# Fitting a nanobody to a bacterial nucleotidyltransferase domain

The target is a bacterial protein containing a nucleotidyltransferase domain. The site spans a helical face, neighbouring strands and an acidic patch.

Target sequence: MPEIVEKIKTDLKKSLDKIYADKLKRLILFGSYARGDARSDSDMDFLVVLDIKDSELNVYDEISRMNDDVYDLVLEHEVTISVVPISEEKYQYSIMPFIVNARNEGIAA

Starting nanobody: QVQLQQSGGGLVQAGGSLRLSCAASGRTDRIRVMGWFRQAPGKEREFVGGIIFLIDPTTYADSVRGRFTISRDDAKATVYLQMNSLKPEDTAVYYCATRRSTLGFDSSGAYDIWGQGTQVTVSS

Folding the sequences together gives this model.
Amino acid sequence: MPEIVEKIKTDLKKSLDKIYADKLKRLILFGSYARGDARSDSDMDFLVVLDIKDSELNVYDEISRMNDDVYDLVLEHEVTISVVPISEEKYQYSIMPFIVNARNEGIAA
Amino acid sequence: QVQLQQSGGGLVQAGGSLRLSCAASGRTDRIRVMGWFRQAPGKEREFVGGIIFLIDPTTYADSVRGRFTISRDDAKATVYLQMNSLKPEDTAVYYCATRRSTLGFDSSGAYDIWGQGTQVTVSS
């Protein structure tokens, strides 16, 4: 795992811990970086698993809440970062392909 | 590279409906968000609504919430904007756009790939 990816994982985890504290259950790197087939222009995709009931989780509200902090990392490291907030329930039980892939091959931060 | 081809639009009476289409081609596997924007003459481009492709939830600007609906057809790599209960103030050129990140989903400045635009005119 390139040094920059480990730095971003660490910094993102710190930023999200400040926002969510114990509501942040998992931060999972998925996609090309997790599979080991990332290219220099590849995006970093993170699943942000939150202790919020699925029926009460508004994905866009959560993206907006973390936006500025994550974007600072994008600017600092000059890498595209994408965040996908989901409930613990959806992470554990969803059959959506990207969630299944994240459970099977994702890298915890 | 991603290309976006828009279709639909036209002239409609207030209270009417239109459906806009945005067909994506090329490297569509990297798309994370599809956004709809609109621009009236002399105004800045404004966010209308969007959809995250991975998890499929939609969001809308307050001015269109309850009247506009975003849906998609994965087989055709196409996103739709269904516009109901149209008002004269909805008159604008409508654009679809894509982004490789969920960040900045409601900011036109965050998007790099844009459709060609479709005129919607709502008469009184």

Numbering runs sequentially along each chain, without an antibody scheme. All structures and outcomes here are model predictions, untested by experiment.

The nanobody's CDR1 faces target Asp41 and Asp45, CDR2 lies against Tyr60 and Phe98, and CDR3 runs from Asp43 past Ser82 to the helical face. Each step makes substitutions in the incumbent, the best nanobody so far, and is compared with it.

## Step 1: Positions 54, 102 and 103

Given isoleucine in place of Leu54, alanine in place of Thr102 and threonine in place of Leu103, predicted binding drops sharply. No reliable pose emerges. The leucines normally cover target Phe30, Phe98, Val70 and Tyr71, while Thr102 hydrogen-bonds to target Ser82 and the Val83 backbone. Losing its hydroxyl may compound poorer hydrophobic packing.

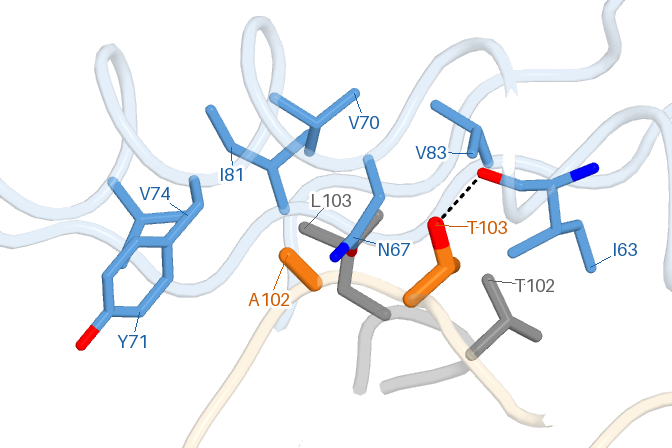
Thr103 and Ala102 near target Ile63, Val70, Tyr71 and Val83, with old side chains gray, new ones orange and target residues blue. Throughout, dashed lines are the polar contacts of just the one model drawn; only those that persist from model to model count as bonds in the text.

## Step 2: Positions 52 and 100

With proline in place of Ile52 and serine in place of Arg100, the predicted result is a large loss. The model cannot place this variant confidently. Serine cannot reproduce Arg100's salt bridge to target Asp43, and proline lacks a backbone NH, which could disturb position 52's hydrogen bond to target Tyr60.

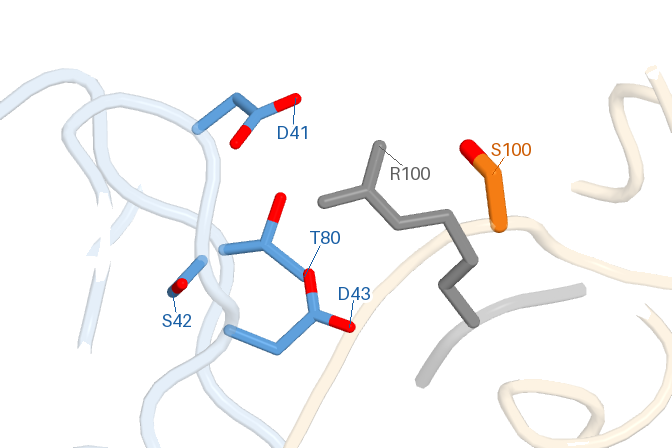
Ser100, overlaid on the incumbent's pose, near target Asp41 and Asp43.

## Step 3: Positions 30, 59 and 103

Assuming tyrosine in place of Arg30, serine in place of Thr59 and valine in place of Leu103, the complex is expected to be less stable. Ser59 still touches target Tyr60, and Val103 keeps Val70 and Tyr71 while adding Asn67. Tyr30 hydrogen-bonds to target Asp41 but loses the salt bridge, a plausible cost even though binder Arg32 gains one with target Asp43.

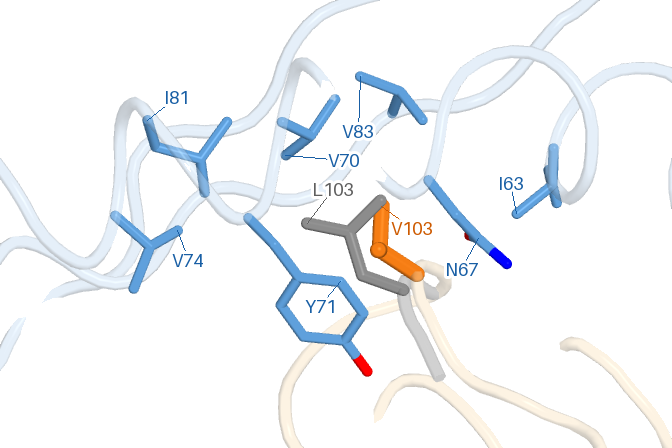
Val103 beside target Asn67, Val70 and Tyr71.

## Step 4: Positions 54, 55 and 105

If we introduce tyrosine in place of Leu54, valine in place of Ile55 and lysine in place of Phe105, the predicted verdict is impairment. Tyr54 keeps target Phe98 but loses Phe30, and the shorter Val55 only grazes the pocket of Val59, Val84, Met96 and Phe98. Lys105 abandons the old ring's packing against target Tyr60 and Ile63. Thinner hydrophobic coverage probably explains the decline.

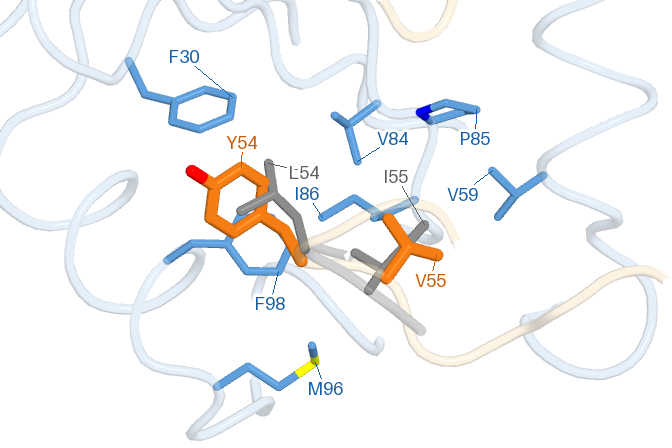
Val55 and Tyr54 among target Phe30, Val59, Val84, Met96 and Phe98.

## Step 5: Positions 32 and 102

Tyrosine in place of Arg32, with isoleucine in place of Thr102, brings a large loss of predicted affinity. The pose becomes uncertain. Tyrosine removes the charge paired with target Asp45, while isoleucine keeps threonine's branching but lacks its hydroxyl for bonding to the target strand.

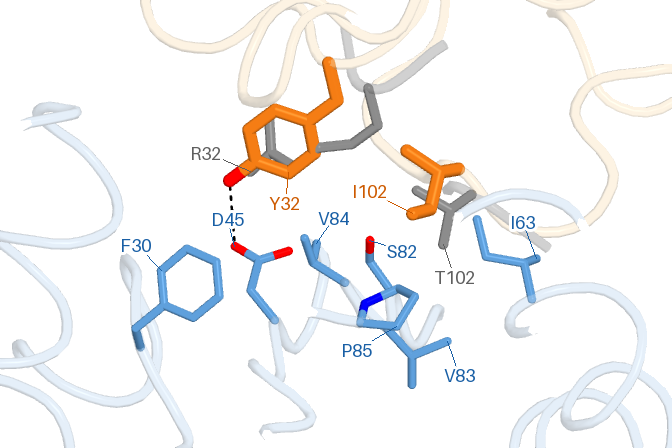
Ile102 and Tyr32 near target Asp45, Ile63, Ser82 and Val83.

## Step 6: Positions 59 and 102

With isoleucine in place of Thr59 and leucine in place of Thr102, modelled recognition is far poorer. Again there is no dependable pose. Thr59 normally rests on target Tyr60, but suspicion falls on position 102, where another nonpolar side chain accompanies a steep decline.

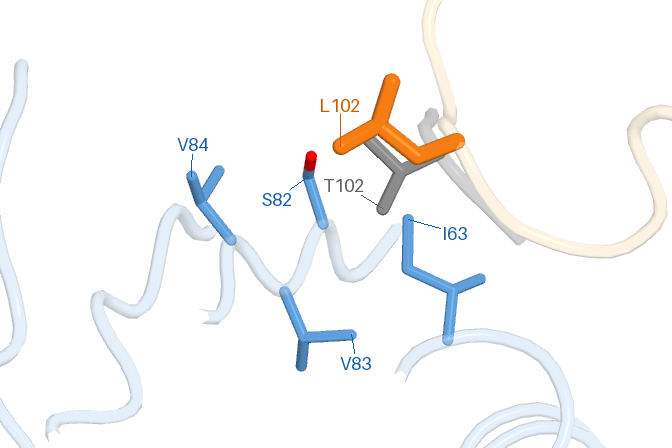
Leu102 near target Ile63, Ser82 and Val83.

## Step 7: Positions 55 and 100

Given valine in place of Ile55 and isoleucine in place of Arg100, predicted binding drops. Val55 retains only Phe98 of its target pocket. Ile100 touches target Thr80, giving up the bonds to Asp41 and Asp43. Binder Arg32 picks up a salt bridge to Asp43, perhaps cushioning the loss.

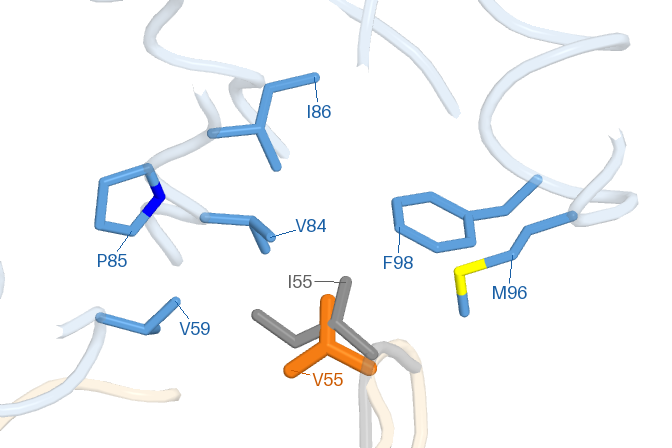
Val55 near target Val59, Val84, Met96 and Phe98.

## Step 8: Positions 50 and 102

For serine in place of Gly50 and histidine in place of Thr102, the computed result is a large loss. Ser50 adds hydrogen bonds to target Tyr60. His102 keeps target Ile63 and the Val83 backbone but loses Ser82, and binder positions 54, 55 and 100 shed packing. The ring may be too bulky here.

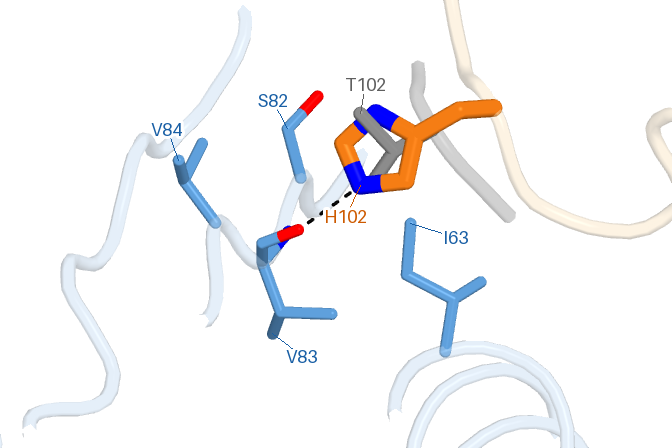
His102 near target Ile63, Ser82 and Val83.

## Step 9: Positions 57, 58 and 105

Assuming alanine in place of Pro57, proline in place of Thr58 and tyrosine in place of Phe105, the complex is expected to be more stable. Tyr105 keeps the packing on target Tyr60 and Ile63, adding hydrogen bonds to Ser64 and the Tyr60 backbone. Ala57 loses proline's packing but retains its backbone bond to Tyr60, and position 58 remains peripheral. The new bonds may help, though credit cannot be divided. All three substitutions carry forward.

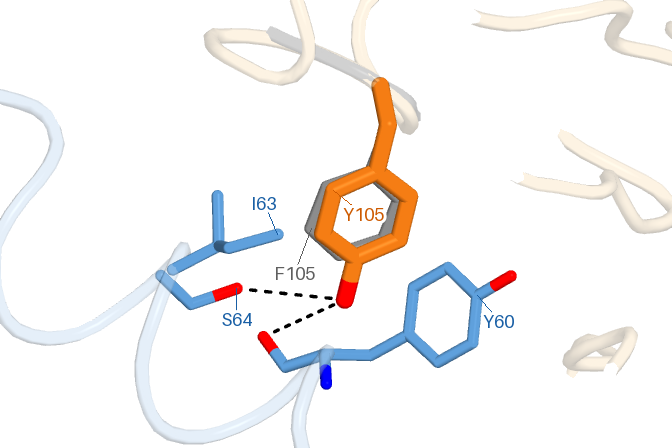
Tyr105 beside target Tyr60, Ile63 and Ser64.

## Step 10: Positions 30, 52 and 103

If we introduce asparagine in place of Arg30, methionine in place of Ile52 and lysine in place of Leu103, the predicted verdict is severe impairment. Met52 extends its packing from target Tyr60 to Val59, Ile63 and Val84. However, Asn30 loses the salt bridge to target Asp41, and Lys103 trades Val70 for Tyr71, bringing charge to a hydrophobic surface. These costs apparently outweigh the added packing.

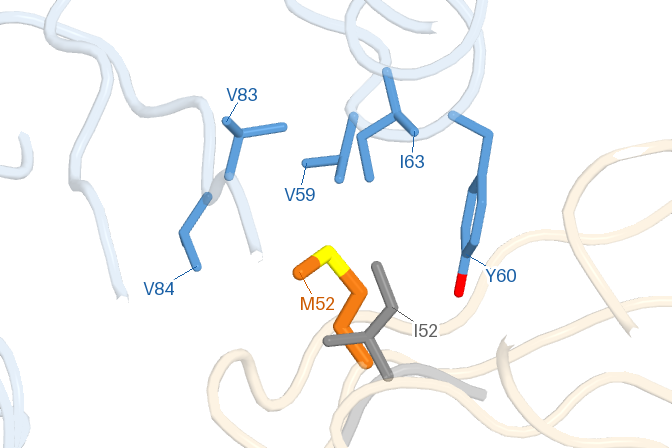
Met52 among target Val59, Tyr60, Ile63 and Val84.

## Step 11: Positions 55 and 105

Leucine in place of Ile55, with phenylalanine in place of Tyr105, leaves predicted affinity about level. Leu55 keeps target Val59 but loses Val84. Phe105 packs on target Tyr60 and Ile63 without tyrosine's hydrogen bonds, suggesting that the ring matters more than the hydroxyl. The incumbent stays.

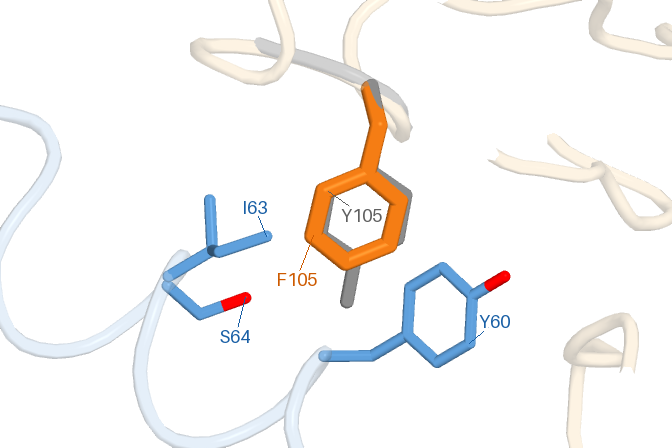
Phe105 beside target Tyr60, Ile63 and Ser64.

## Step 12: Positions 53 and 105

With proline in place of Phe53 and tryptophan in place of Tyr105, modelled recognition improves. Trp105 packs on target Tyr60 and Ile63 without tyrosine's hydrogen bonds, and binder Leu103 regains target Tyr71. Position 53 makes no lasting contact either way. A broader ring or a stiffer CDR2 could be responsible, and both substitutions join the incumbent.

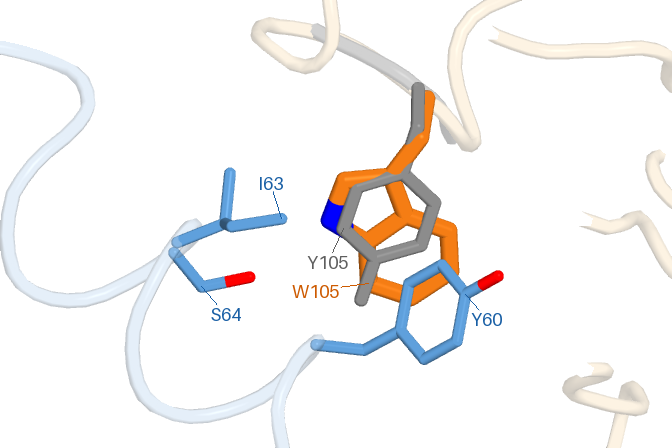
Trp105 beside target Tyr60, Ile63 and Ser64.

## Step 13: Positions 30 and 101

Given histidine in place of Arg30 and arginine in place of Ser101, predicted binding falls steeply. His30 touches target Asp41 without a salt bridge, although binder Arg27 supplies one. Arg101 exchanges serine's hydrogen bond to the target Ile81 backbone for packing on Val74 and Thr80. Binder Gly104 also loses its bond to target Asn67, suggesting that CDR3 is displaced.

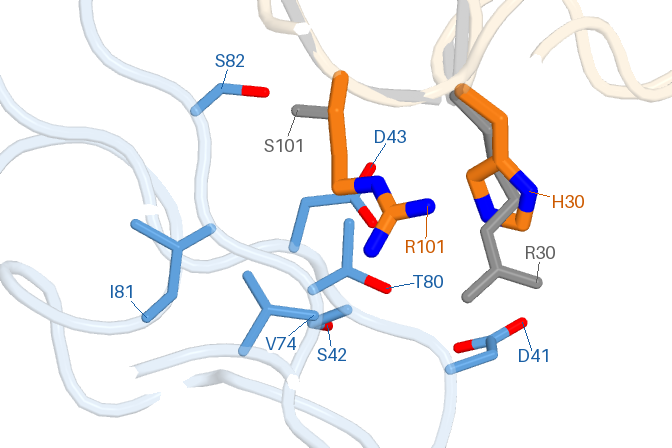
Arg101 and His30 near target Asp41, Val74, Thr80 and Ile81.

## Step 14: Positions 54 and 57

For valine in place of Leu54 and glutamate in place of Ala57, the computed result is roughly parity. Val54 keeps target Phe98 but loses Phe30. Glu57 preserves the bond to target Tyr60, which uses the binder's backbone. Trp105 gains hydrogen bonds to target Ser64 and Tyr60, possibly offsetting the lost packing. Neither substitution is kept.

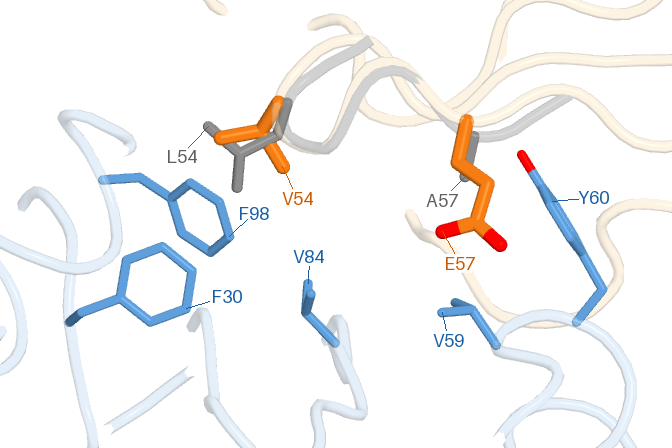
Val54 and Glu57 near target Phe30, Tyr60 and Phe98.

## Step 15: Positions 33 and 99

Assuming threonine in place of Val33 and glutamine in place of Arg99, the complex is expected to be more stable. Neither position holds a contact with the target, before or after, so any effect is presumably indirect. Binder Thr102 gains packing on target Ser82, and Trp105 hydrogen-bonds to target Ser64 and the Tyr60 backbone. Both substitutions carry forward.

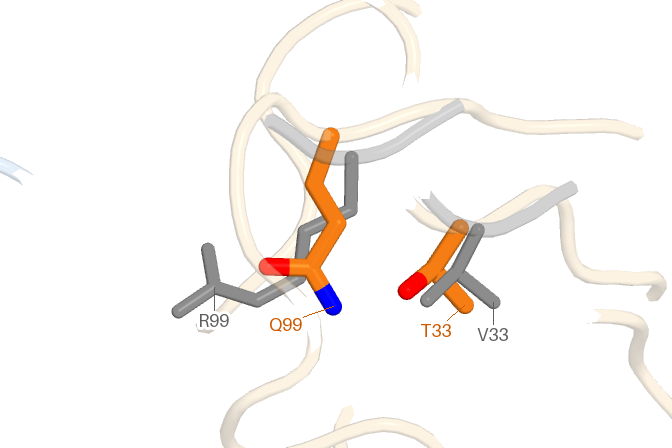
Gln99 and Thr33, with no target residue close enough to draw.

## Step 16: Positions 51, 100 and 105

If we introduce valine in place of Ile51, tryptophan in place of Arg100 and aspartate in place of Trp105, the predicted verdict is severe impairment. No credible pose results. Ile51 only brushes target Tyr60, so likelier causes are the lost charge opposite target Asp43 and the lost ring against Tyr60 and Ile63.

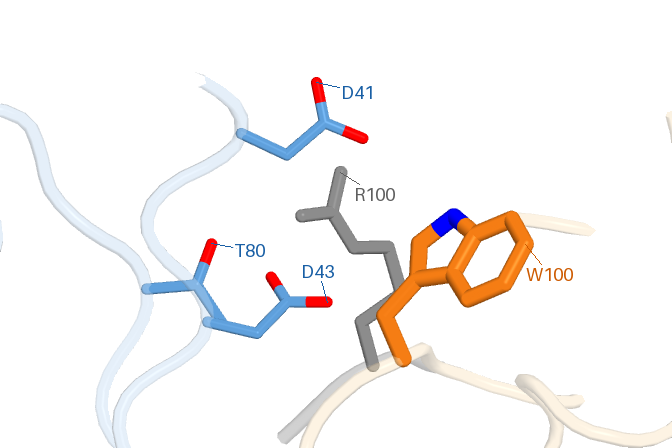
Trp100, overlaid on the incumbent's pose, near target Asp41, Asp43 and Thr80.

## Step 17: Positions 50 and 100

Aspartate in place of Gly50, with leucine in place of Arg100, brings a large loss of predicted affinity. The model finds no trustworthy pose. Leucine cannot make arginine's side-chain bonds to target Asp41 and Asp43, and aspartate may crowd the space near target Tyr60.

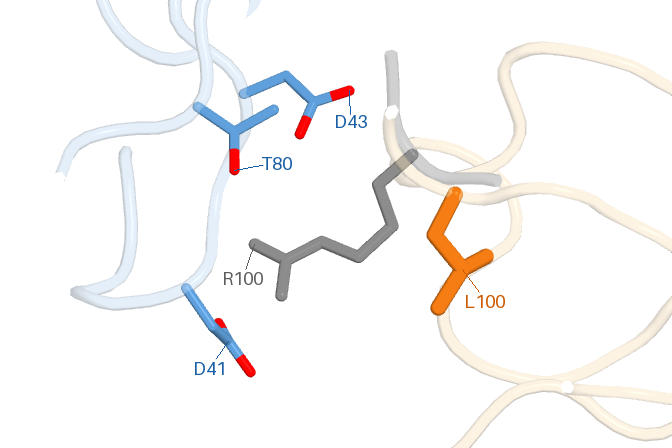
Leu100 near target Asp41, Asp43 and Thr80.

## What this target wants

The best design comes from step 15 and is predicted to bind far better than the start, with a confidently modelled interface. It carries Thr33, Pro53, Ala57, Pro58, Gln99 and Trp105.

Final nanobody: QVQLQQSGGGLVQAGGSLRLSCAASGRTDRIRTMGWFRQAPGKEREFVGGIIPLIDAPTYADSVRGRFTISRDDAKATVYLQMNSLKPEDTAVYYCATQRSTLGWDSSGAYDIWGQGTQVTVSS

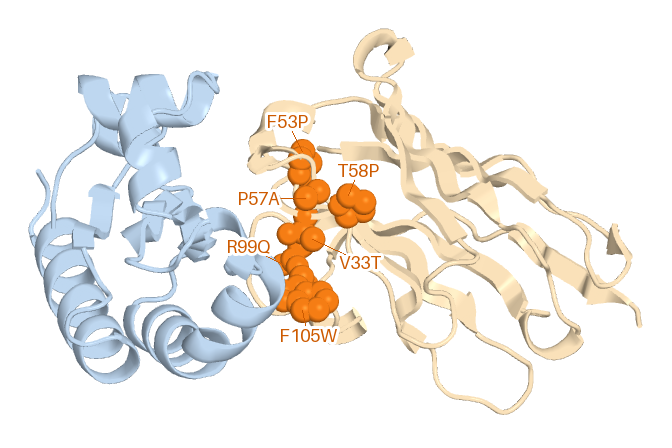
The final complex, with the target pale blue, the binder pale orange and side chains that differ from the start as orange spheres.

Substitutions always came in groups, so individual preferences are inferences. The predictions favor arginines at binder positions 30, 32 and 100, facing target Asp41, Asp45 and Asp43. They favor small hydroxyl residues, Ser101 and especially Thr102, along the target strand from Ile81 to Val83.

Elsewhere they favor hydrophobic cover: binder Ile52 on target Tyr60, Leu54 and Ile55 around Phe98, and Leu103 on Val70 and Tyr71. Position 105 suits an aromatic ring against target Tyr60 and Ile63, with tryptophan in the best design. Positions 54 and 57 show some flexibility, and leucine appears tolerable at 55.

The predictions argue against removing those arginines, replacing Thr102, enlarging Gly50 or Ser101, shortening Ile55 to valine, or putting charge at 103 or 105.